The target is the antitoxin Xre/MbcA/ParS-like toxin-binding domain-containing protein from Hyphomicrobiales.

Target sequence: MSELLHQAAPDQTARLEARSVDQLEAFGFTRDEIYRLVAPRRTLARRAANNEPLTLTESDSLRRVIRICETANRIFGDWGRAEGWLRDACPALNGVVPIALLESETGARLVEDELLRIEHGIFL

Starting minibinder sequence: SLKEFLEELNAAASELAAQPGREEIGRRALRAFGKFFAAYLDQNDDDDDEIEDLLISIHRKLERAAQ

Co-folded model of the target and the binder:
């Protein structure tokens, strides 16, 4: 498959470059948070140093977090409000802080579901 | 000291990344530093987070410079 075709289509099975985790810093994640959400510090350092891509699992975790951040940003209209929601205890999620739930696939689904309920006005 | 040396390299990497037209130098620096970085991780215990943070910072800046 040519590189152009690969780059032009979304590829949910592609392994992402290790430096792609840096996108999370633009959303205000600390390095420690990135290490919990994607891969441990030394693992990421070794992948970057050896010019190795993230594993598929690490890539899926990164894509999931980015998707949730982009969804929240769209729904709340600006990143400041979206980040505030992600970092405050959420009553609809039994008082859990949404960002902590992103560490697992199941938790991330709960956050996405709540974002969709907010978008469609199904809350209160 | 190693920390002081890496702090100077970190500053130099910042300057290189800020200069347009230096991508070839950036790529050469990235290849050389990457080998050192990988070897350091293989040979050293994870006891000194400050050193590793500097190494990570330098590497990321060289990646930008190589663009």
């Amino acid at each position: 498959m040519s590189e152009l075709l690969h780059q032009a289509a979304p590829d949910q099975t592609a392994r992402l470059e290790a430096r792609s985790v840096d996108q999370l810093e633009a959303f205000g994640f600390t390095r420690d948070e990135i290490y919990r959400l994607v891969a441990p510090r030394r693992t990421l350092a070794r992948r970057a140093a050896n010019n190795e891509p993230l594993t598929l699992t690490e890539s899926d975790s990164l894509r999931r977090v980015i998707r949730i951040c982009e969804t929240a940003n769209r729904i709340f209209g600006d990143w400041g409000r979206a980040e505030g929601w992600l970092r405050d205890a959420c009553p609809a999620l039994n008082g859990v802080v949404p960002i902590a739930l992103l560490e697992s696939e199941t938790g991330a689904r709960l956050v996405e579901d709540e974002l969709l309920r907010i978008e469609h006005g199904i809350f209160l | 000291s190693l920390k002081e040396f890496l702090e100077e390299l970190n500053a130099a990497a910042s300057e290189l990344a800020a200069q347009p037209g230096r991508e070839e130098i950036g790529r050469r620096a990235l290849r050389a530093f990457g080998k050192f970085f990988a070897a350091y991780l293989d040979q050293n215990d994870d006891d000194d987070d400050e050193i590793e943070d500097l190494l990570i910072s330098i590497h990321r800046k060289l990646e930008r410079a190589a663009q």

All structures here are computed models of binder and target together, so every outcome is a prediction rather than a measurement.

## Trial 1: R60Q

What happens when R60, in the binder's third helix, becomes glutamine?

The variant is predicted to bind more weakly. R60 packs against target D22 and forms salt bridges with target D22 and E25, despite the like charge of target R31 nearby. With neutral glutamine, no reliable complex emerges, suggesting that those bridges help position the binder. The starting design remains the template, the best design so far, on which each trial builds.

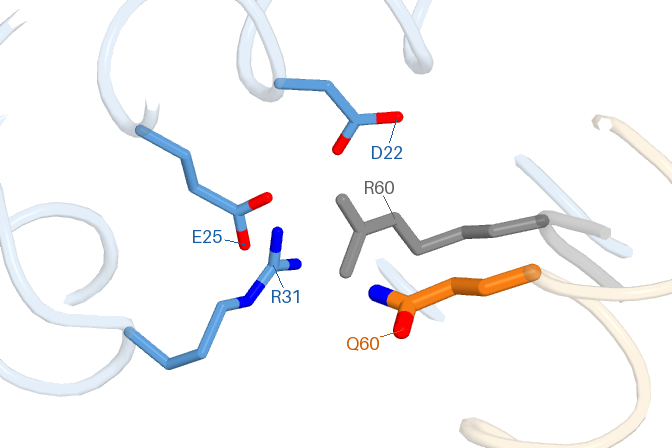
R60Q beside target D22, E25 and R31, with the old side chain gray, the new one orange and target residues blue. These views use one predicted model apiece and draw its polar contacts as dashes; the text follows the consensus of the predictions, so the two can differ.

## Trial 2: E52D and L55F

How do E52D and L55F, both in helix 3, fare together?

They bring a predicted gain, and both enter the template. E52 lies against target R41 and pairs with target R41 and R42; the shorter aspartate keeps only the R42 bridge. Binder D47 also gains a bridge to R42, while binder L41 loses its backbone hydrogen bond there. Position 55 has no lasting target contact before or after, but neither mutation can be credited alone.

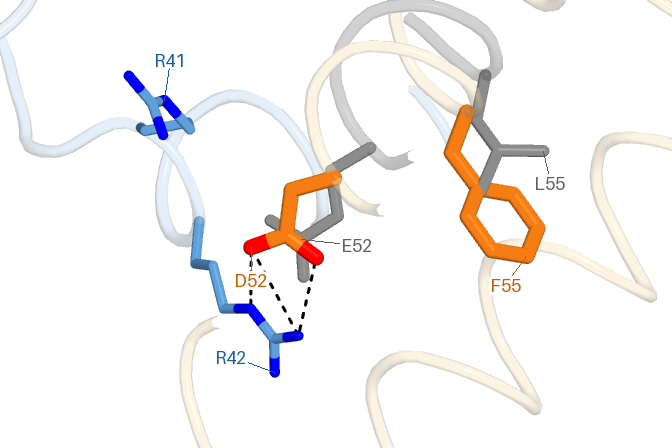
E52D and L55F, shown with target R41 and R42.

## Trial 3: G34A and I51L

What comes of G34A in helix 2 with I51L in helix 3?

Predicted binding is about the same, so the template stays. Either residue at 34 only grazes target A49, and position 51 makes no steady contact. Binder D52 now rests against target R41, without evident benefit.

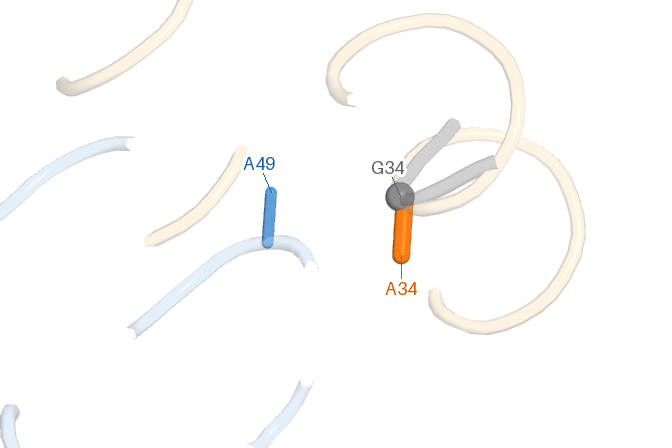
G34A next to target A49.

## Trial 4: D45P and I56E

How does the binder respond to D45P in the loop and I56E in helix 3?

It is predicted to bind far more tightly, and both mutations are carried forward. I56 packs against target R41 and A45, whereas glutamate forms a salt bridge with R41. Binder H59 adds a hydrogen bond to target R19 and packing on target A49, although binder R60 loses its bridge to target E25. Position 45 skims the target before and after. An acid plausibly suits this arginine-rich surface, and proline may stiffen the loop, but their contributions cannot be separated.

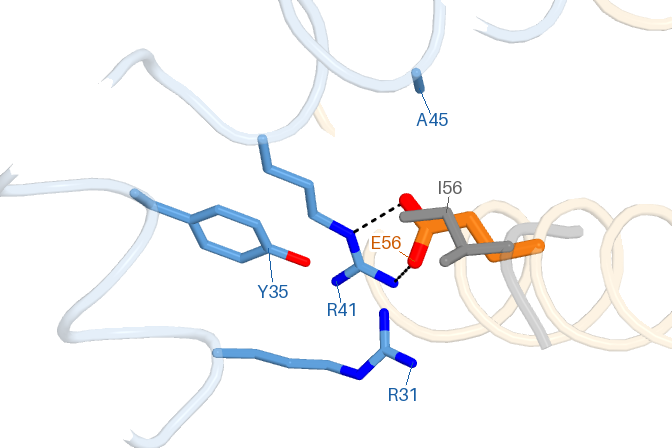
I56E among target R31, Y35, R41 and A45.

## Trial 5: Y40D and D42L

What is the effect of Y40D and D42L in helix 2?

The pair is far inferior by the score and is dropped. Y40 only brushes target R42, while binder D42 forms a salt bridge with target R46 that leucine cannot make. The variant has no dependable placement on the target. The missing bridge, or a helix destabilized by aspartate, could be responsible.

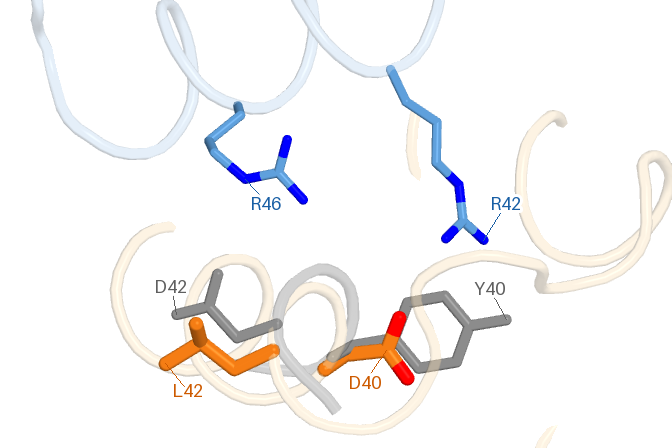
Y40D and D42L laid onto the template's pose, near target R42 and R46.

## Trial 6: N44K

Does the loop mutation N44K make a difference?

It is roughly neutral in silico and is not adopted. Both residues make a backbone hydrogen bond to target R42, which may explain why the side chain matters little. Binder Y40 gains a hydrogen bond to that arginine and binder D53 a salt bridge to target R31, with no net advantage.

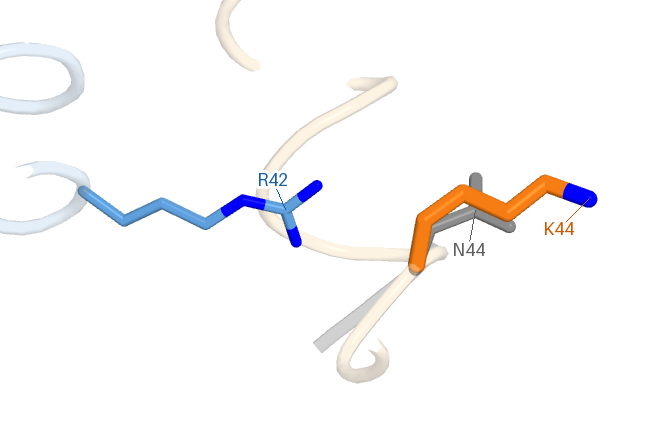
N44K alongside target R42.

## Trial 7: R60Y

What follows when R60Y puts an aromatic ring in helix 3?

A large predicted loss follows, and the template keeps arginine. R60 packs against target R19 and pairs with target D22; tyrosine scarcely reaches R19 and forms no bridge. Those contacts apparently outweigh any repulsion between R60 and target R19 and R31.

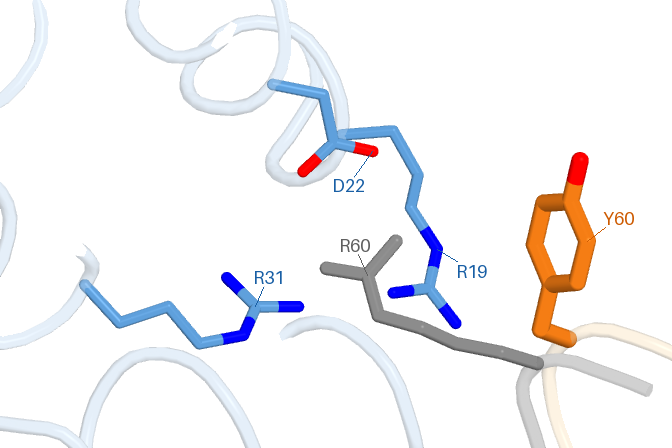
R60Y with target R19, D22 and R31.

## Trial 8: A38F

How does A38F, an enlargement in helix 2, perform?

It underperforms badly in silico and is set aside. Alanine lightly touches target A49 and N50, while phenylalanine packs against both and against target R46. Binder H59, however, loses its packing on A49. The ring may crowd a close fit, gaining contacts at its neighbor's expense.

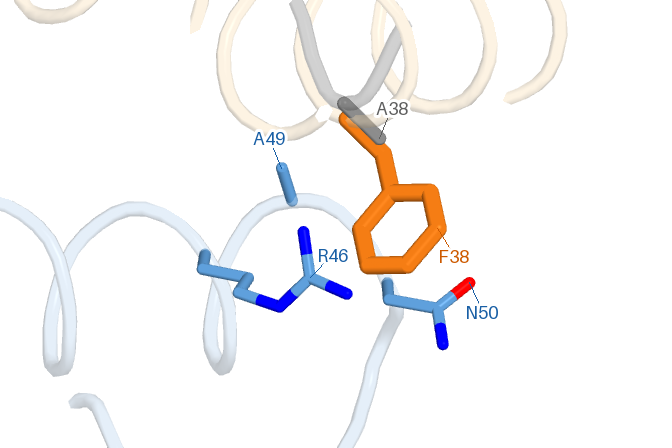
A38F beside target R46, A49 and N50.

## Trial 9: D52E and R60E

Where do D52E and R60E, in helix 3, leave the design?

It is predicted to bind much more weakly, so neither is kept. In the template, D52 pairs with target R42 and R60 with target D22; the variant finds no convincing binding position. Charge reversal near D22 is the likelier cause, since replacing R60 alone is already unfavorable.

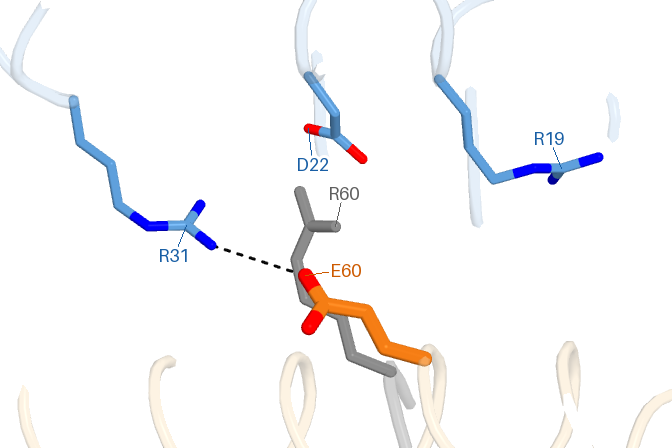
R60E near target R19, D22 and R31.

## Trial 10: A38I and D52Y

What do A38I in helix 2 and D52Y in helix 3 do together?

They are expected to hurt, and the template stands. Isoleucine presses on target R46, A49 and N50, where alanine makes little contact. Tyrosine trades the salt bridge with target R42 for a hydrogen bond and leans on target R41, while binder E56 switches its bridge from R41 to target R19. Crowding at 38 would fit the A38F result, though either mutation may contribute.

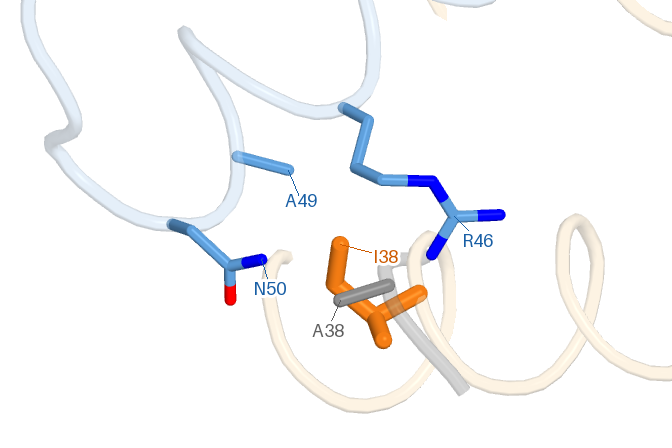
A38I with target R46, A49 and N50.

## Trial 11: D52T and R60E

What if R60E is combined with D52T?

This variant is far inferior by the score and is discarded. The template's bridges to target R42 and D22 depend on the charges being replaced, and the complex is no longer modeled with confidence. A similar result with either glutamate or threonine at 52 points toward the shared R60E.

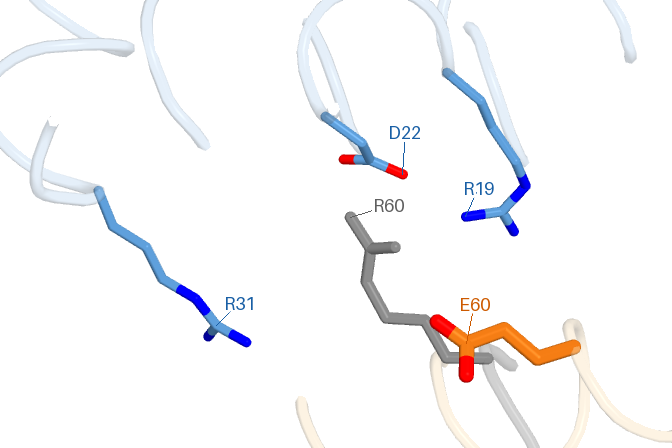
R60E, shown with target R19, D22 and R31.

## Trial 12: Y40D and R60N

How does Y40D in helix 2 combine with R60N in helix 3?

The result is a large predicted loss, leaving the template unchanged. Y40 has only marginal contact with target R42, whereas R60 supplies a bridge to target D22 that neutral asparagine cannot. No trustworthy pose results. Both positions feature in earlier losses, so the blame may be shared.

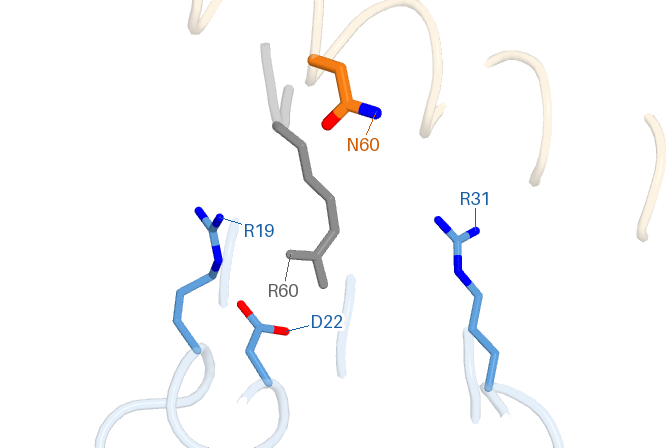
R60N amid target R19, D22 and R31.

## Trial 13: D52F and E63Q

What results from replacing two helix 3 acids through D52F and E63Q?

The variant underperforms in silico and is not retained. Phenylalanine packs against target R41, R42 and A45 but gives up the R42 salt bridge. Glutamine still lies against target R19, with a hydrogen bond replacing its bridge, and binder H59 loses its hydrogen bond to R19. The added packing seemingly fails to repay these losses.

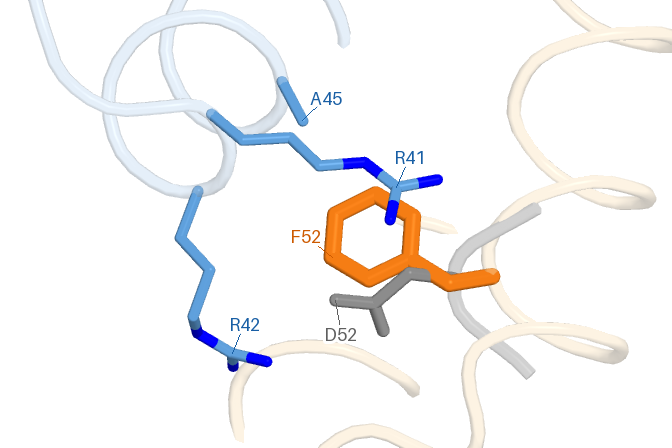
D52F beside target R41, R42 and A45.

## Trial 14: L41A

How does the helix 2 mutation L41A affect the design?

It is expected to hurt greatly, so leucine stays. L41 nestles against target R42, A45 and R46, and with alanine the binder's placement becomes uncertain. Leucine probably provides a nonpolar anchor against A45 and the arginines' hydrocarbon stems, which a methyl group is too short to match.

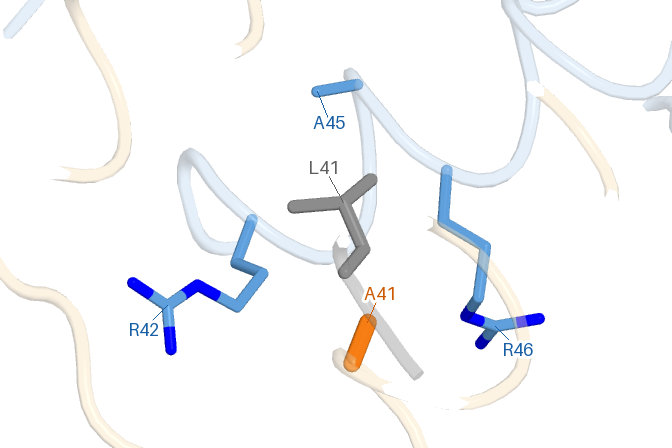
L41A with target R42, A45 and R46.

## Trial 15: H59W

What does H59W do in helix 3?

Predicted binding is much weaker, and histidine is retained. Both rings pack against target A48 and A49, but only histidine hydrogen-bonds to target R19. Binder R60 also loses its packing on R19, suggesting that the smaller polar ring fits this area better.

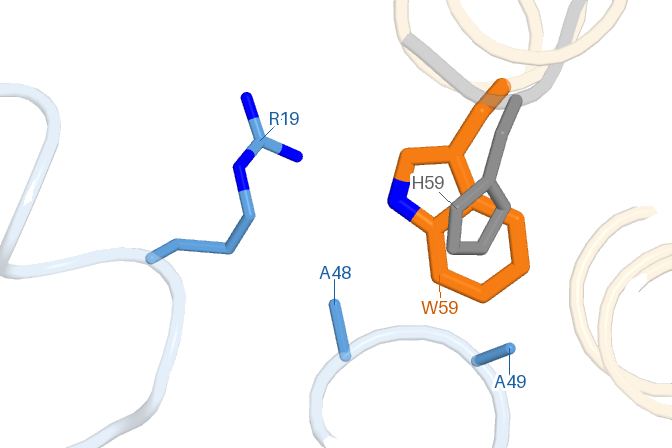
H59W near target R19, A48 and A49.

## Trial 16: D52M

How does D52M, alone in helix 3, compare with the template?

It outperforms the template in silico and replaces it. Methionine exchanges the salt bridge with target R42 for packing against target R41. Around R42, binder D47 gains packing, binder L41 swaps packing for a backbone hydrogen bond, and binder D46 loses its backbone bond. Binder D53 adds a bridge to target R31. A flexible nonpolar chain may suit the stem of R41, while D47 still offers R42 an opposite charge.

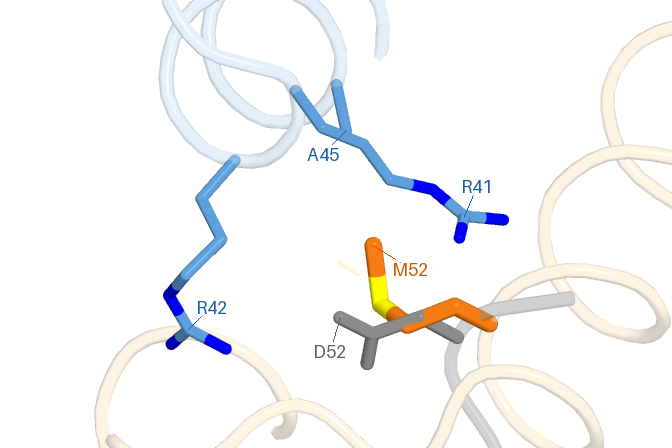
D52M alongside target R41, R42 and A45.

## Trial 17: E56W and E63Q

What happens with E56W and E63Q in helix 3?

They produce a large predicted loss and are left out. Tryptophan packs against target R31, L44, A45 and A48 but forfeits salt bridges to target R31 and R41. Glutamine touches target R19 without the former bridge. Binder D47 takes over binder D53's bridge to R41, and binder H59 loses its bond to R19. Charge pairing appears more valuable here than bulk, though neither mutation is isolated.

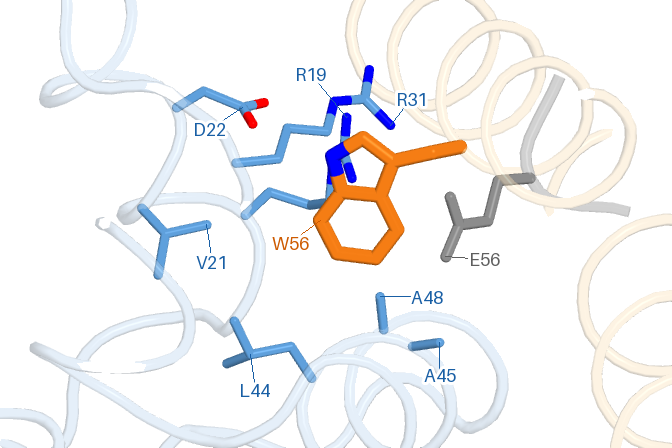
E56W among target residues including R31, L44, A45 and A48.

## Trial 18: E63L

How does E63L, late in helix 3, turn out?

It is far inferior by the score, so glutamate remains. Leucine rests against target R19 instead of forming a salt bridge, and binder H59 loses its hydrogen bond to R19 and its packing on target A49. Binder R60 regains a bridge to target E25, evidently too little compensation. Glutamate may hold R19 in place for H59.

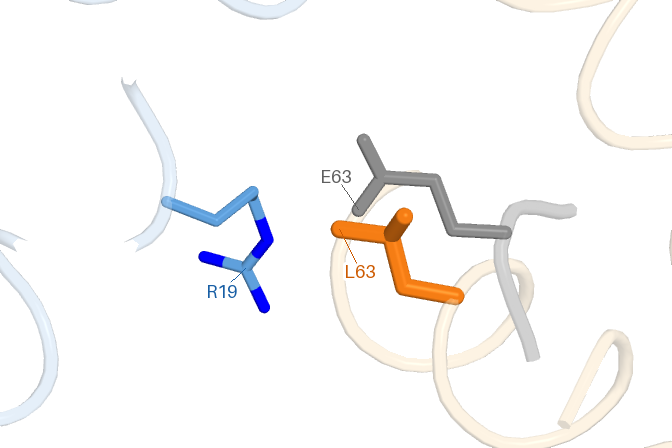
E63L next to target R19.

## Trial 19: D49A and D53K

What is the outcome of D49A and D53K, early in helix 3?

The binder is predicted to bind far more weakly, and neither mutation is adopted. D49 pairs with target R41, and D53 with target R31 and R41. Alanine makes no persistent contact, and lysine only grazes R41. Stripping acids from this basic patch while adding positive charge probably explains the loss.

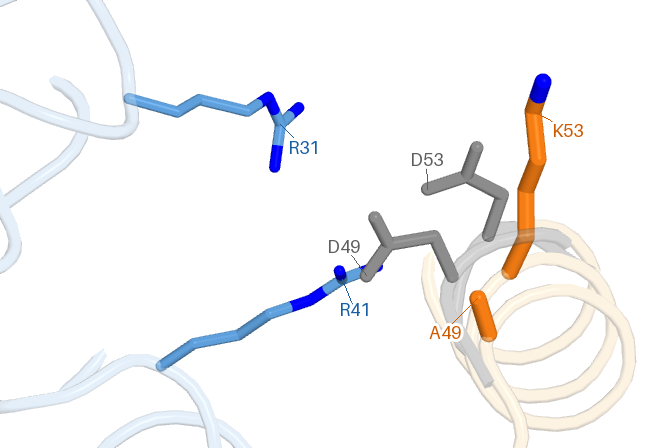
D53K and D49A with target R31 and R41.

## What this target wants from a binder

The best design comes from trial 16. It carries D45P, E52M, L55F and I56E relative to the start and is predicted to bind far more tightly, with a confidently modeled interface.

Final sequence: SLKEFLEELNAAASELAAQPGREEIGRRALRAFGKFFAAYLDQNPDDDDEIMDLFESIHRKLERAAQ

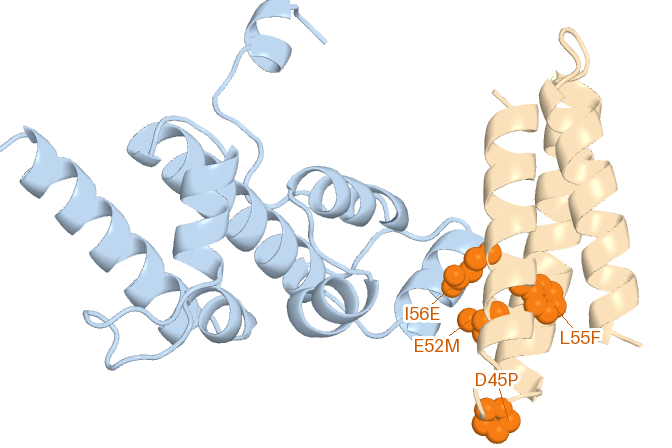
The whole final complex, with the target pale blue, the binder pale orange and side chains that differ from the start as orange spheres.

The predictions favor acids facing the target's arginines: binder D42 for target R46, D47 for target R42, D49 for target R41, D53 and E56 for target R31 and R41, and E63 for target R19. Binder position 60 instead calls for arginine, which pairs with target D22.

For packing, they favor binder L41 against target A45 and R46, flexible M52 against target R41, and H59 against target A48 and A49, with its hydrogen bond to target R19. Binder F37 also covers target A45 and A49, though it is never varied. Position 44 bonds through the backbone and tolerates lysine.

They disfavor replacing R60, shrinking L41, enlarging A38 or H59, and removing the binder's paired acids, with position 52 the exception. Bulky aromatics at binder positions 38, 52 and 56 add contacts, yet every variant carrying one is a predicted loss.